The target is the enamine deaminase RidA (YjgF/YER057c/UK114 family) from the Terrabacteria group: MSHLERVDPPELARASGFSHAVVAQPGRTVFLAGQTAMDAEGRIVGGDVVAQFEQALGNLLTALRTAGGEPAHLASLTVYAVDLADYRARARDVGAVWRRLVGSDYPAMAGIGVARLWDDEALVEVQGTAVLPD

The starting binder is a 120-residue nanobody: QVQLVESGGALVQPGGSLRLSCAASGRTDGITSMRWYRQAPGKEREWVAYINSSSNATLYEDSVKGRFTISRDDARNTVYLQMNSLKPEDTAVYYCAAAELRGREGIEYWGQGTQVTVSS

Predicted complex (target, then binder):
Amino acid sequence: MSHLERVDPPELARASGFSHAVVAQPGRTVFLAGQTAMDAEGRIVGGDVVAQFEQALGNLLTALRTAGGEPAHLASLTVYAVDLADYRARARDVGAVWRRLVGSDYPAMAGIGVARLWDDEALVEVQGTAVLPD
Amino acid sequence: QVQLVESGGALVQPGGSLRLSCAASGRTDGITSMRWYRQAPGKEREWVAYINSSSNATLYEDSVKGRFTISRDDARNTVYLQMNSLKPEDTAVYYCAAAELRGREGIEYWGQGTQVTVSS
């Protein structure tokens, strides 16, 4: 029995690469700080938006694992991109990164274009919440 | 439709400089960033530089930092790559790319490339 129930209402457009809603059984809620493509030395690495997305998602998953979770425990995720056109044009490559790092389980998600991120070199930031089973 | 045309590729000696241009034409008002990639013989295409038109933020691949500068001229719809202190490993076909958001989709445009050769 999955700890997270993924909900896809027939009244809404078919979801692709996300869930419209996620219902969690009772458990420990993990609030994950936003992550950019920052390495251990505090530098933004990875270059283009796909490479930065991979590093940023990897950082977020590292925090989740340290808190005792697994990628499938992600309940919600927000992606912030400074260049939404660039990000959307690379959707297939971004999806391949997701499948490699997380698999086929998709949280409730939003993708949002923003004027800038905290670090000038950051193209993308990911922020999420997970729910771990007790 | 957007068309991208690169120019300025040439044969130069090591240590030399070269300025590449990427002229955009067509319906360009949806383009918010421009990028340079390069592909050396027998290698995969690699990202080189990025410029965001809204923030003027620039990013560079590590091996070109301090040597290459990306810039833009909005009046000419043109992006430049100034390449200084050129090395033989910079030899490649250089491509520019752009993206626009059309409805719910991101559309990517590529130029046909310009050859840069660094050799004595």
């Amino acid at each position: 029995m999955s700890h997270l129930e993924r909900v896809d209402p027939p009244e809404l457009a078919r979801a692709s690469g996300f869930s419209h809603a996620v219902v969690a059984q009772p458990g420990r809620t993990v609030f994950l700080a936003g992550q950019t493509a920052m390495d251990a030395e505090g530098r933004i690495v990875g270059g283009d938006v796909v490479a930065q997305f991979e590093q940023a998602l990897g950082n977020l998953l590292t925090a989740l694992r340290t808190a005792g979770g697994e990628p499938a425990h992600l309940a919600s995720l927000t992606v912030y991109a400074v260049d939404l056109a660039d990000y959307r044009a690379r959707a297939r490559d971004v999806g391949a990164v997701w499948r490699r790092l997380v698999g086929s389980d998709y949280p409730a998600m939003a993708g949002i274009g923003v004027a800038r991120l905290w670090d000038d070199e950051a193209l993308v930031e990911v922020q999420g919440t997970a729910v771990l089973p007790d | 439709q957007v068309q991208l045309v690169e120019s300025g590729g040439a044969l130069v000696q090591p240590g030399g400089s070269l300025r590449l241009s990427c002229a955009a034409s067509g319906r360009t008002d949806g383009i918010t960033s421009m990028r340079w990639y390069r592909q050396a013989p027998g290698k995969e295409r690699e990202w080189v530089a990025y410029i965001n038109s809204s923030s003027n933020a620039t990013l560079y691949e590590d091996s070109v930092k301090g040597r290459f500068t990306i810039s833009r001229d909005d009046a000419r719809n043109t992006v430049y790559l100034q390449m200084n202190s050129l090395k033989p490993e910079d030899t490649a076909v250089y491509y520019c790319a752009a993206a626009e958001l059309r409805g719910r989709e991101g559309i990517e445009y590529w130029g046909q490339g310009t050859q840069v050769t660094v050799s004595s």

The site combines a helical patch of the target, including A85, D86, R88, A89 and R90, with loops bearing G47, D48, V82, D83, E121 and L123. Initially, binder T32, S33 and Y50 hydrogen-bond to target D83, and binder R35 forms a salt bridge with target D86. In CDR3, A99 and L101 cover target A85, while framework residues Y37 and W47 meet target D48. Numbering is sequential along each chain and follows no antibody scheme.

All structures and effects described here come from computation, and none from experiment. Each trial is compared with the parent sequence, the best-ranked design up to that point. Mutations always refer to the binder.

## Trial 1: E100Q

Variant E100Q gives a predicted loss of affinity. In the parent, E100 of CDR3 only grazes target A85, yet with glutamine the binder cannot be placed confidently. So slight a contact does not explain the loss.

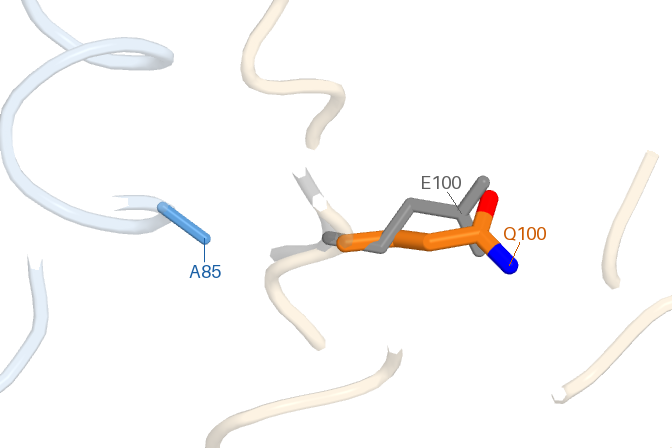
E100Q beside target A85, with the old side chain in gray, the new one in orange and the target in blue. The close-ups each come from a single predicted structure, whose polar contacts are dashed; the text goes by what most predictions agree on, which may be fewer bonds.

## Trial 2: R104G

Predicted binding under R104G is impaired. Binder R104 makes a backbone hydrogen bond with target R88, and the variant has no reliable pose. Glycine can still form backbone bonds, so the cost may lie in a more flexible CDR3.

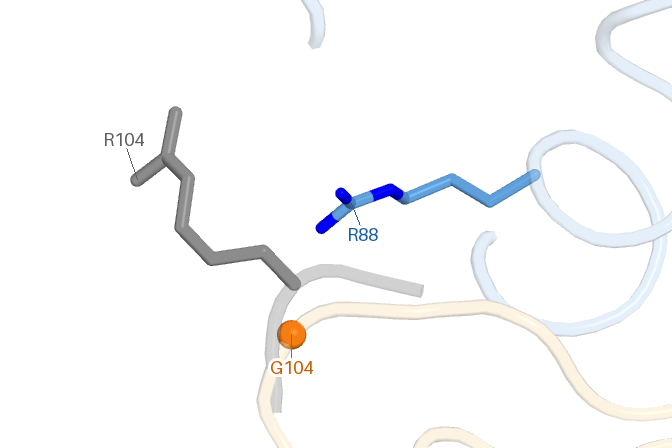
R104G with target R88.

## Trial 3: G106W

With G106W in this binder, modelled binding goes down. G106 lightly touches target A85, R88 and A89, whereas the tryptophan variant's placement is uncertain. There is probably little room for an indole ring so near the helix.

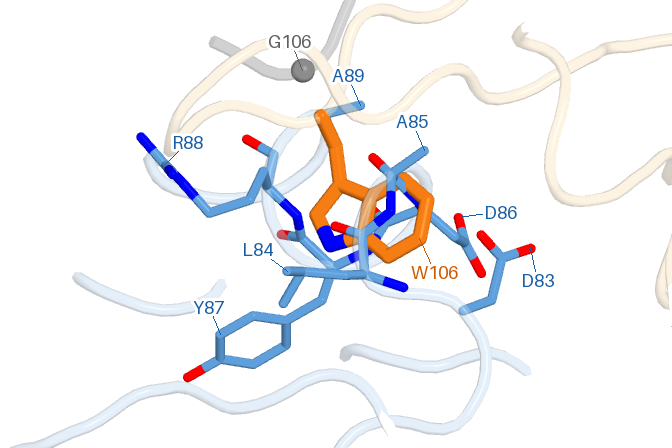
G106W laid onto the parent's pose, beside target residues D83 through A89.

## Trial 4: T32S+N52S

Variant T32S+N52S loses predicted affinity. In the parent, T32 hydrogen-bonds to target D83 and N52 brushes target V82 and D83; the variant yields no dependable complex. Both side chains shrink while staying polar, but their effects cannot be separated.

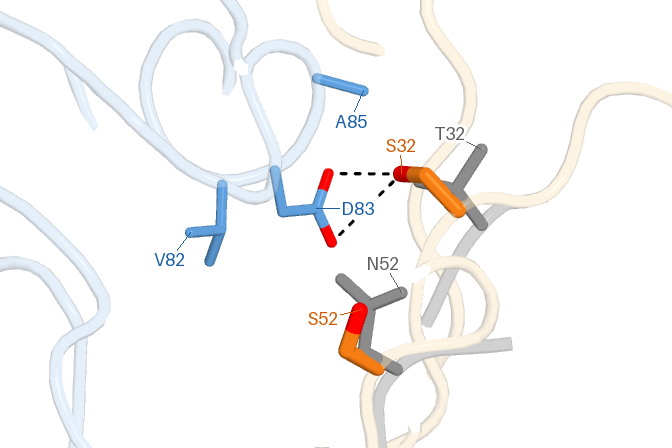
T32S+N52S with target V82, D83 and A85.

## Trial 5: R35N

Computed binding under R35N is improved, and the variant becomes the parent sequence. R35 of CDR1 lies against target D86 in a salt bridge, while the shorter, neutral asparagine scarcely reaches it. The contacts do not explain the gain, although a bulky charged side chain may be costly to accommodate in this pose.

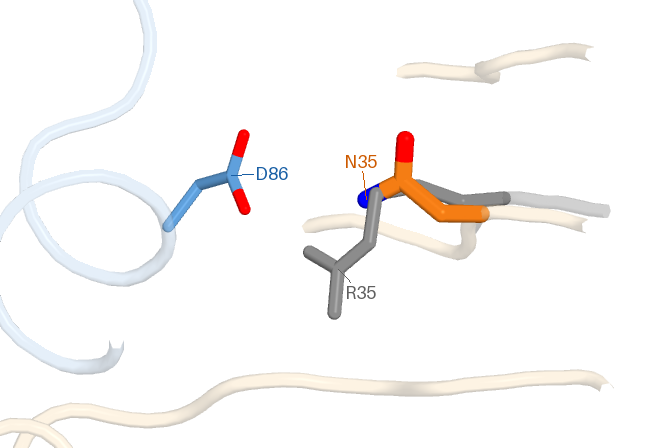
R35N with target D86.

## Trial 6: N52F+L59M

When N52F+L59M is introduced, predicted binding drops sharply. Binder N52 sits at the edge of target V82 and D83, and binder L59 rests on target E121 and L123. No convincing pose remains. Phenylalanine may crowd the aspartate, or methionine may fit less well than branched leucine.

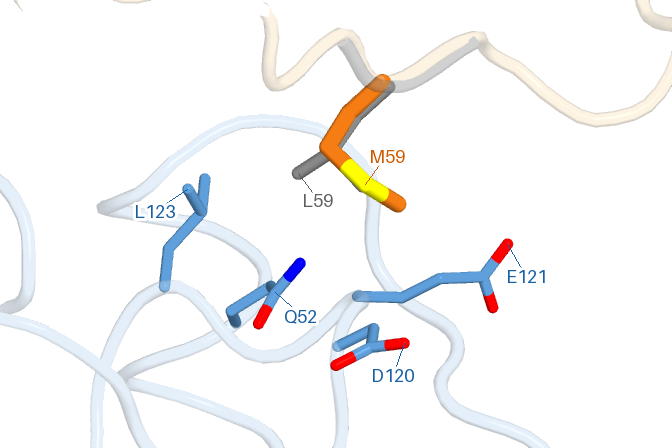
L59M laid onto the parent's pose, with target Q52, D120, E121 and L123.

## Trial 7: E108R

Variant E108R shows a large predicted loss of affinity. E108 of CDR3 forms a salt bridge with target R90, and after the charge reversal the complex is poorly defined. The likely cause is that an attraction gives way to repulsion between arginines.

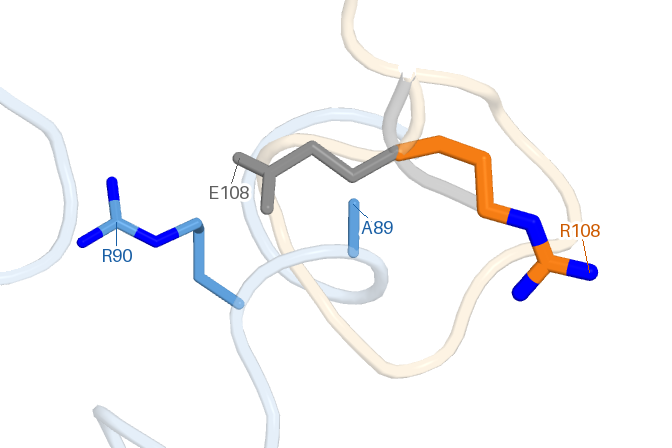
E108R laid onto the parent's pose, with target A89 and R90.

## Trial 8: A99T

Modelled binding under A99T is severely impaired. The methyl group of binder A99 sits against target A85, and the threonine variant finds no secure position. This close fit seems unable to accept a larger, branched and partly polar side chain.

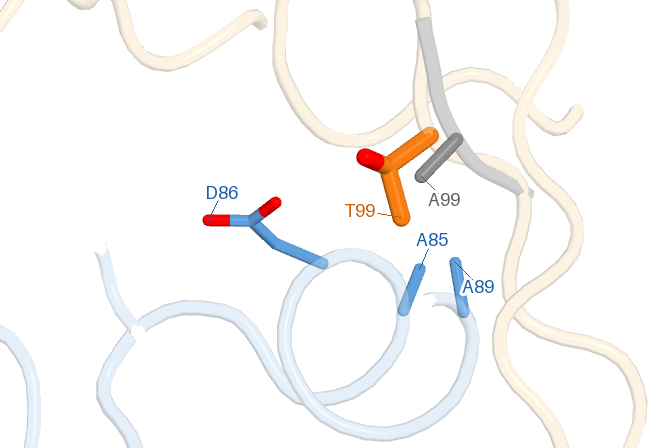
A99T laid onto the parent's pose, with target A85, D86 and A89.

## Trial 9: S33T+E108D

With S33T+E108D, expected binding falls steeply. The parent's S33 hydrogen-bonds to target D83 and its E108 pairs with target R90, but the variant's contacts cannot be assigned. Both mutations conserve the functional group, which suggests that geometry matters: the added methyl may obstruct, or the shorter acid may fall short.

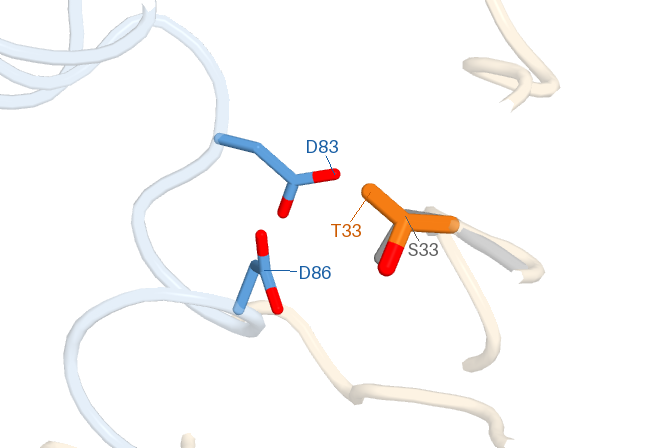
S33T laid onto the parent's pose, with target D83 and D86.

## Trial 10: N35R+N52S

Variant N35R+N52S has lower predicted affinity. Binder S52 gains a hydrogen bond to target D83, which asparagine hardly touched. Position 35, however, trades a marginal contact with target D86 for a positive charge near target R90. That repulsion may outweigh the new bond, though neither mutation is isolated here.

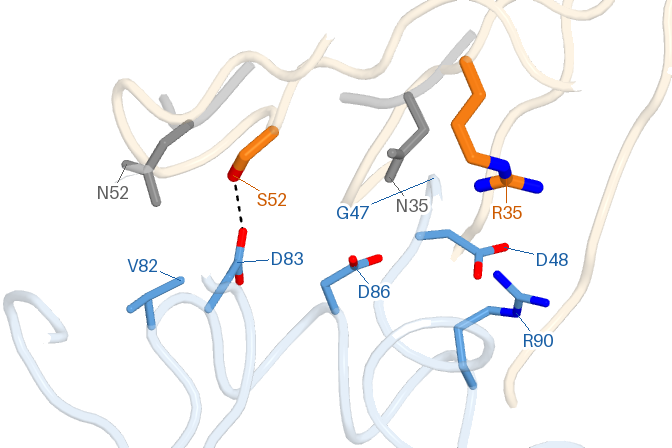
N35R+N52S with target D48, V82, D83, D86 and R90.

## Trial 11: T32S+R104G

Predicted binding under T32S+R104G is greatly impaired. In the parent, T32 hydrogen-bonds to target D83 and leans on target A85, while R104 has its backbone bond with target R88. The variant has no trustworthy pose. R104G was unfavorable alone in the starting design, and losing the threonine methyl may add to the cost.

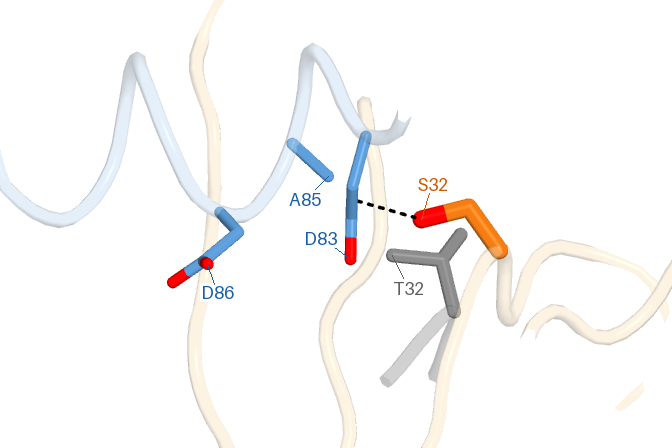
T32S with target D83, A85 and D86.

## Trial 12: Y50K+N52A

Once Y50K+N52A is made, computed binding goes down markedly. Y50 of CDR2 both hydrogen-bonds to target D83 and packs against target L123, whereas N52 only skims target V82 and D83. The variant's orientation is unresolved. Lysine might seem suited to this acidic region, but it lacks tyrosine's flat packing surface; the alanine may also contribute.

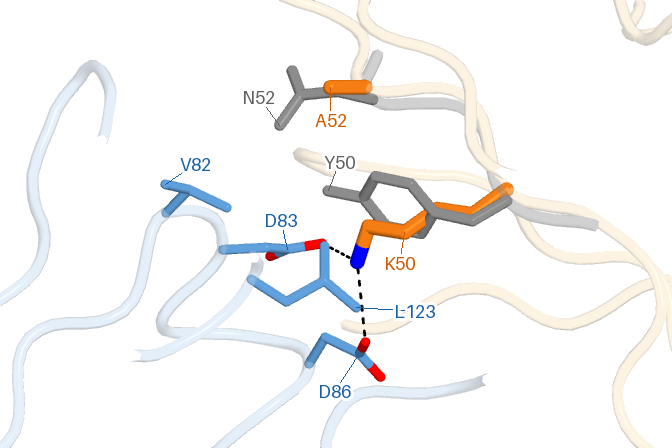
Y50K+N52A with target V82, D83, D86 and L123.

## Trial 13: G106Y

Variant G106Y suffers a large loss of predicted affinity. Glycine's glancing contact with target A85, R88 and A89 again gives way to an uncertain complex. Together with the tryptophan result, this suggests that aromatic bulk keeps CDR3 from lying along the helix.

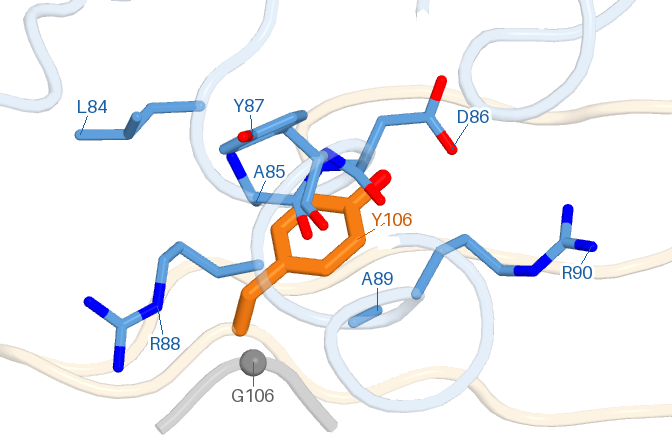
G106Y laid onto the parent's pose, beside target residues L84 through R90.

## Trial 14: A57I+E100Q

Modelled binding under A57I+E100Q is greatly improved, and both mutations join N35 in the parent sequence. A57 of CDR2 has no consistent contact, but isoleucine reaches target V82 and L123, a hydrophobic patch suited to its branched side chain. Position 100 remains peripheral, passing from target A85 to A89.

The wider interface also shifts. Binder S33 gains a backbone hydrogen bond with target D86, and binder S53 engages target D83 through backbone and side chain. The new packing is a plausible source of the gain, since E100Q alone was unfavorable in the starting design, but no variant isolates A57I.

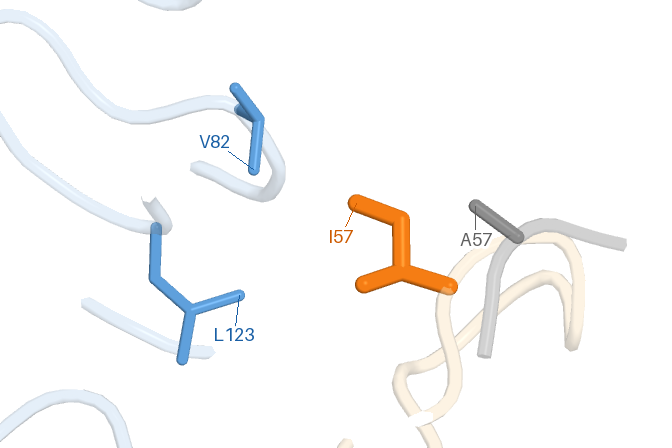
A57I with target V82 and L123.

## Trial 15: T32S

With T32S alone, predicted binding goes down substantially. In this parent, T32 packs against target A85, D86 and A89 and hydrogen-bonds to D86. Serine gives up that packing and bonds to target D83 instead. Binder S33 loses its backbone bond with target D86, and binder Y50 loses both its bond to D86 and its contact with target D48, which binder W47 now meets. The threonine methyl therefore appears to hold neighboring interactions in register.

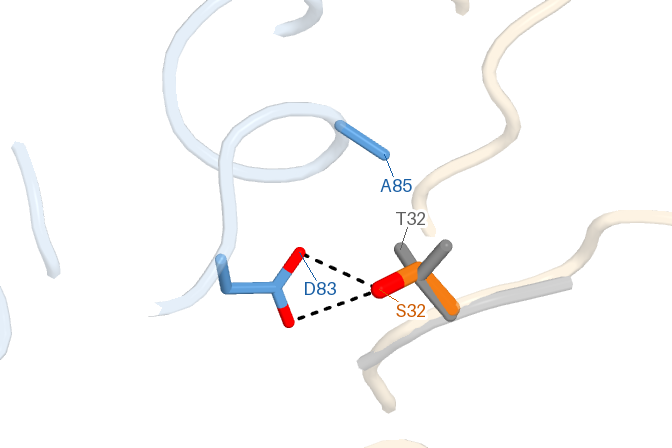
T32S with target D83 and A85, the parent laid onto the variant's pose.

## Trial 16: N35R

Variant N35R gives a predicted gain in affinity and is carried forward. Binder N35 is only just in contact with target D48, whereas arginine lies along it and forms a salt bridge, despite the nearby positive charge of target R90. Binder W47 also gains a hydrogen bond to the backbone of target G47, against which binder Y50 now packs.

This reverses the mutation of trial 5. The shifted interface probably accounts for the difference, because arginine now finds a partner in target D48 that it lacked in the starting design and in trial 10.

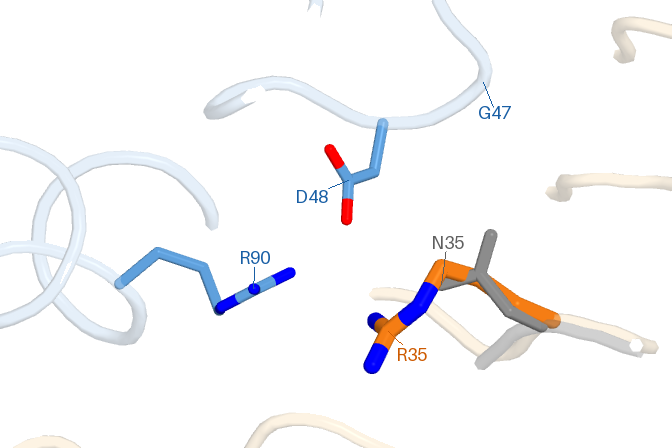
N35R with target G47, D48 and R90.

## Trial 17: N56T

Computed binding under N56T is essentially preserved, and the parent sequence is retained. Neither asparagine nor threonine at this CDR2 position makes lasting contact with the target, consistent with a neutral exchange of small polar residues.

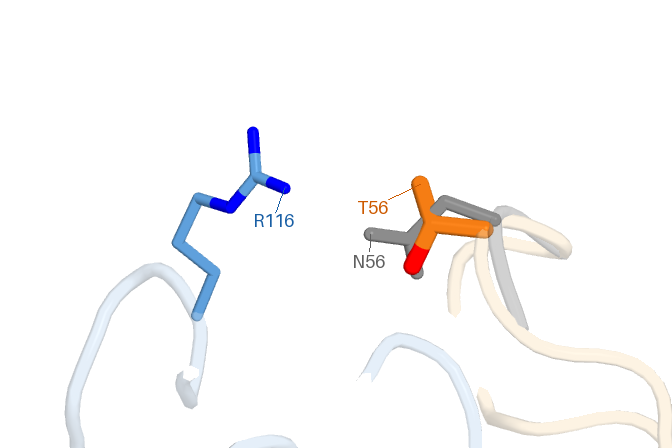
N56T with target R116.

## Trial 18: T32I+L101R

When T32I+L101R is made, expected binding declines steeply. Binder T32 rests on target A85 and D86 and hydrogen-bonds to the latter, while binder L101 covers target A85, R88 and A89. The variant cannot be positioned reliably. Isoleucine removes the hydroxyl, and arginine would replace a nonpolar contact with a positive charge near target R88; either could be responsible.

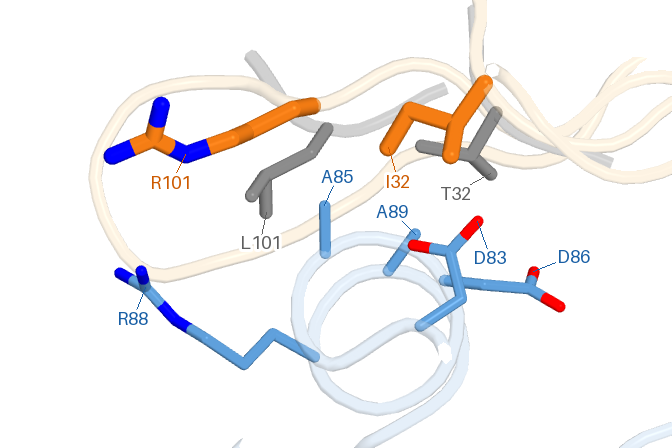
T32I+L101R with target D83, A85, D86, R88 and A89.

## The resulting design and the target's preferences

The best-ranked design is that of trial 16, which differs from the start by A57I+E100Q and is predicted to bind far better: QVQLVESGGALVQPGGSLRLSCAASGRTDGITSMRWYRQAPGKEREWVAYINSSSNITLYEDSVKGRFTISRDDARNTVYLQMNSLKPEDTAVYYCAAAQLRGREGIEYWGQGTQVTVSS

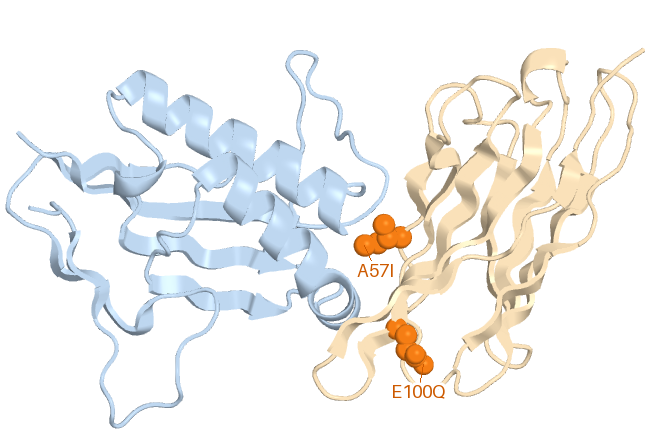
The whole final complex, with the target in pale blue, the binder in pale orange and the side chains changed by A57I+E100Q as orange spheres.

The predictions favor a binder that meets the target's aspartates with precisely placed hydroxyl groups: T32, S33 and Y50 for target D86, and S53 for target D83. Threonine is preferred at position 32, apparently because it packs as well as bonds. Nonpolar side chains surround this network, with binder I57 and L59 over target L123, I57 also on target V82, and binder L101 on the helix at target A85 and A89. Binder W47 and Y50 cover the target loop at G47.

Charges are favored where they find a partner. Binder E108 pairs with target R90, and binder K65 with target E121, although no trial varies position 65. Arginine at position 35 depends on context and is favored when it can reach target D48.

The predictions argue against aromatic bulk at binder position 106, threonine in place of the small alanine at 99, glycine at 104, arginine at 108 and serine at 32. Even conservative mutations can carry a large predicted cost within this closely fitted interface.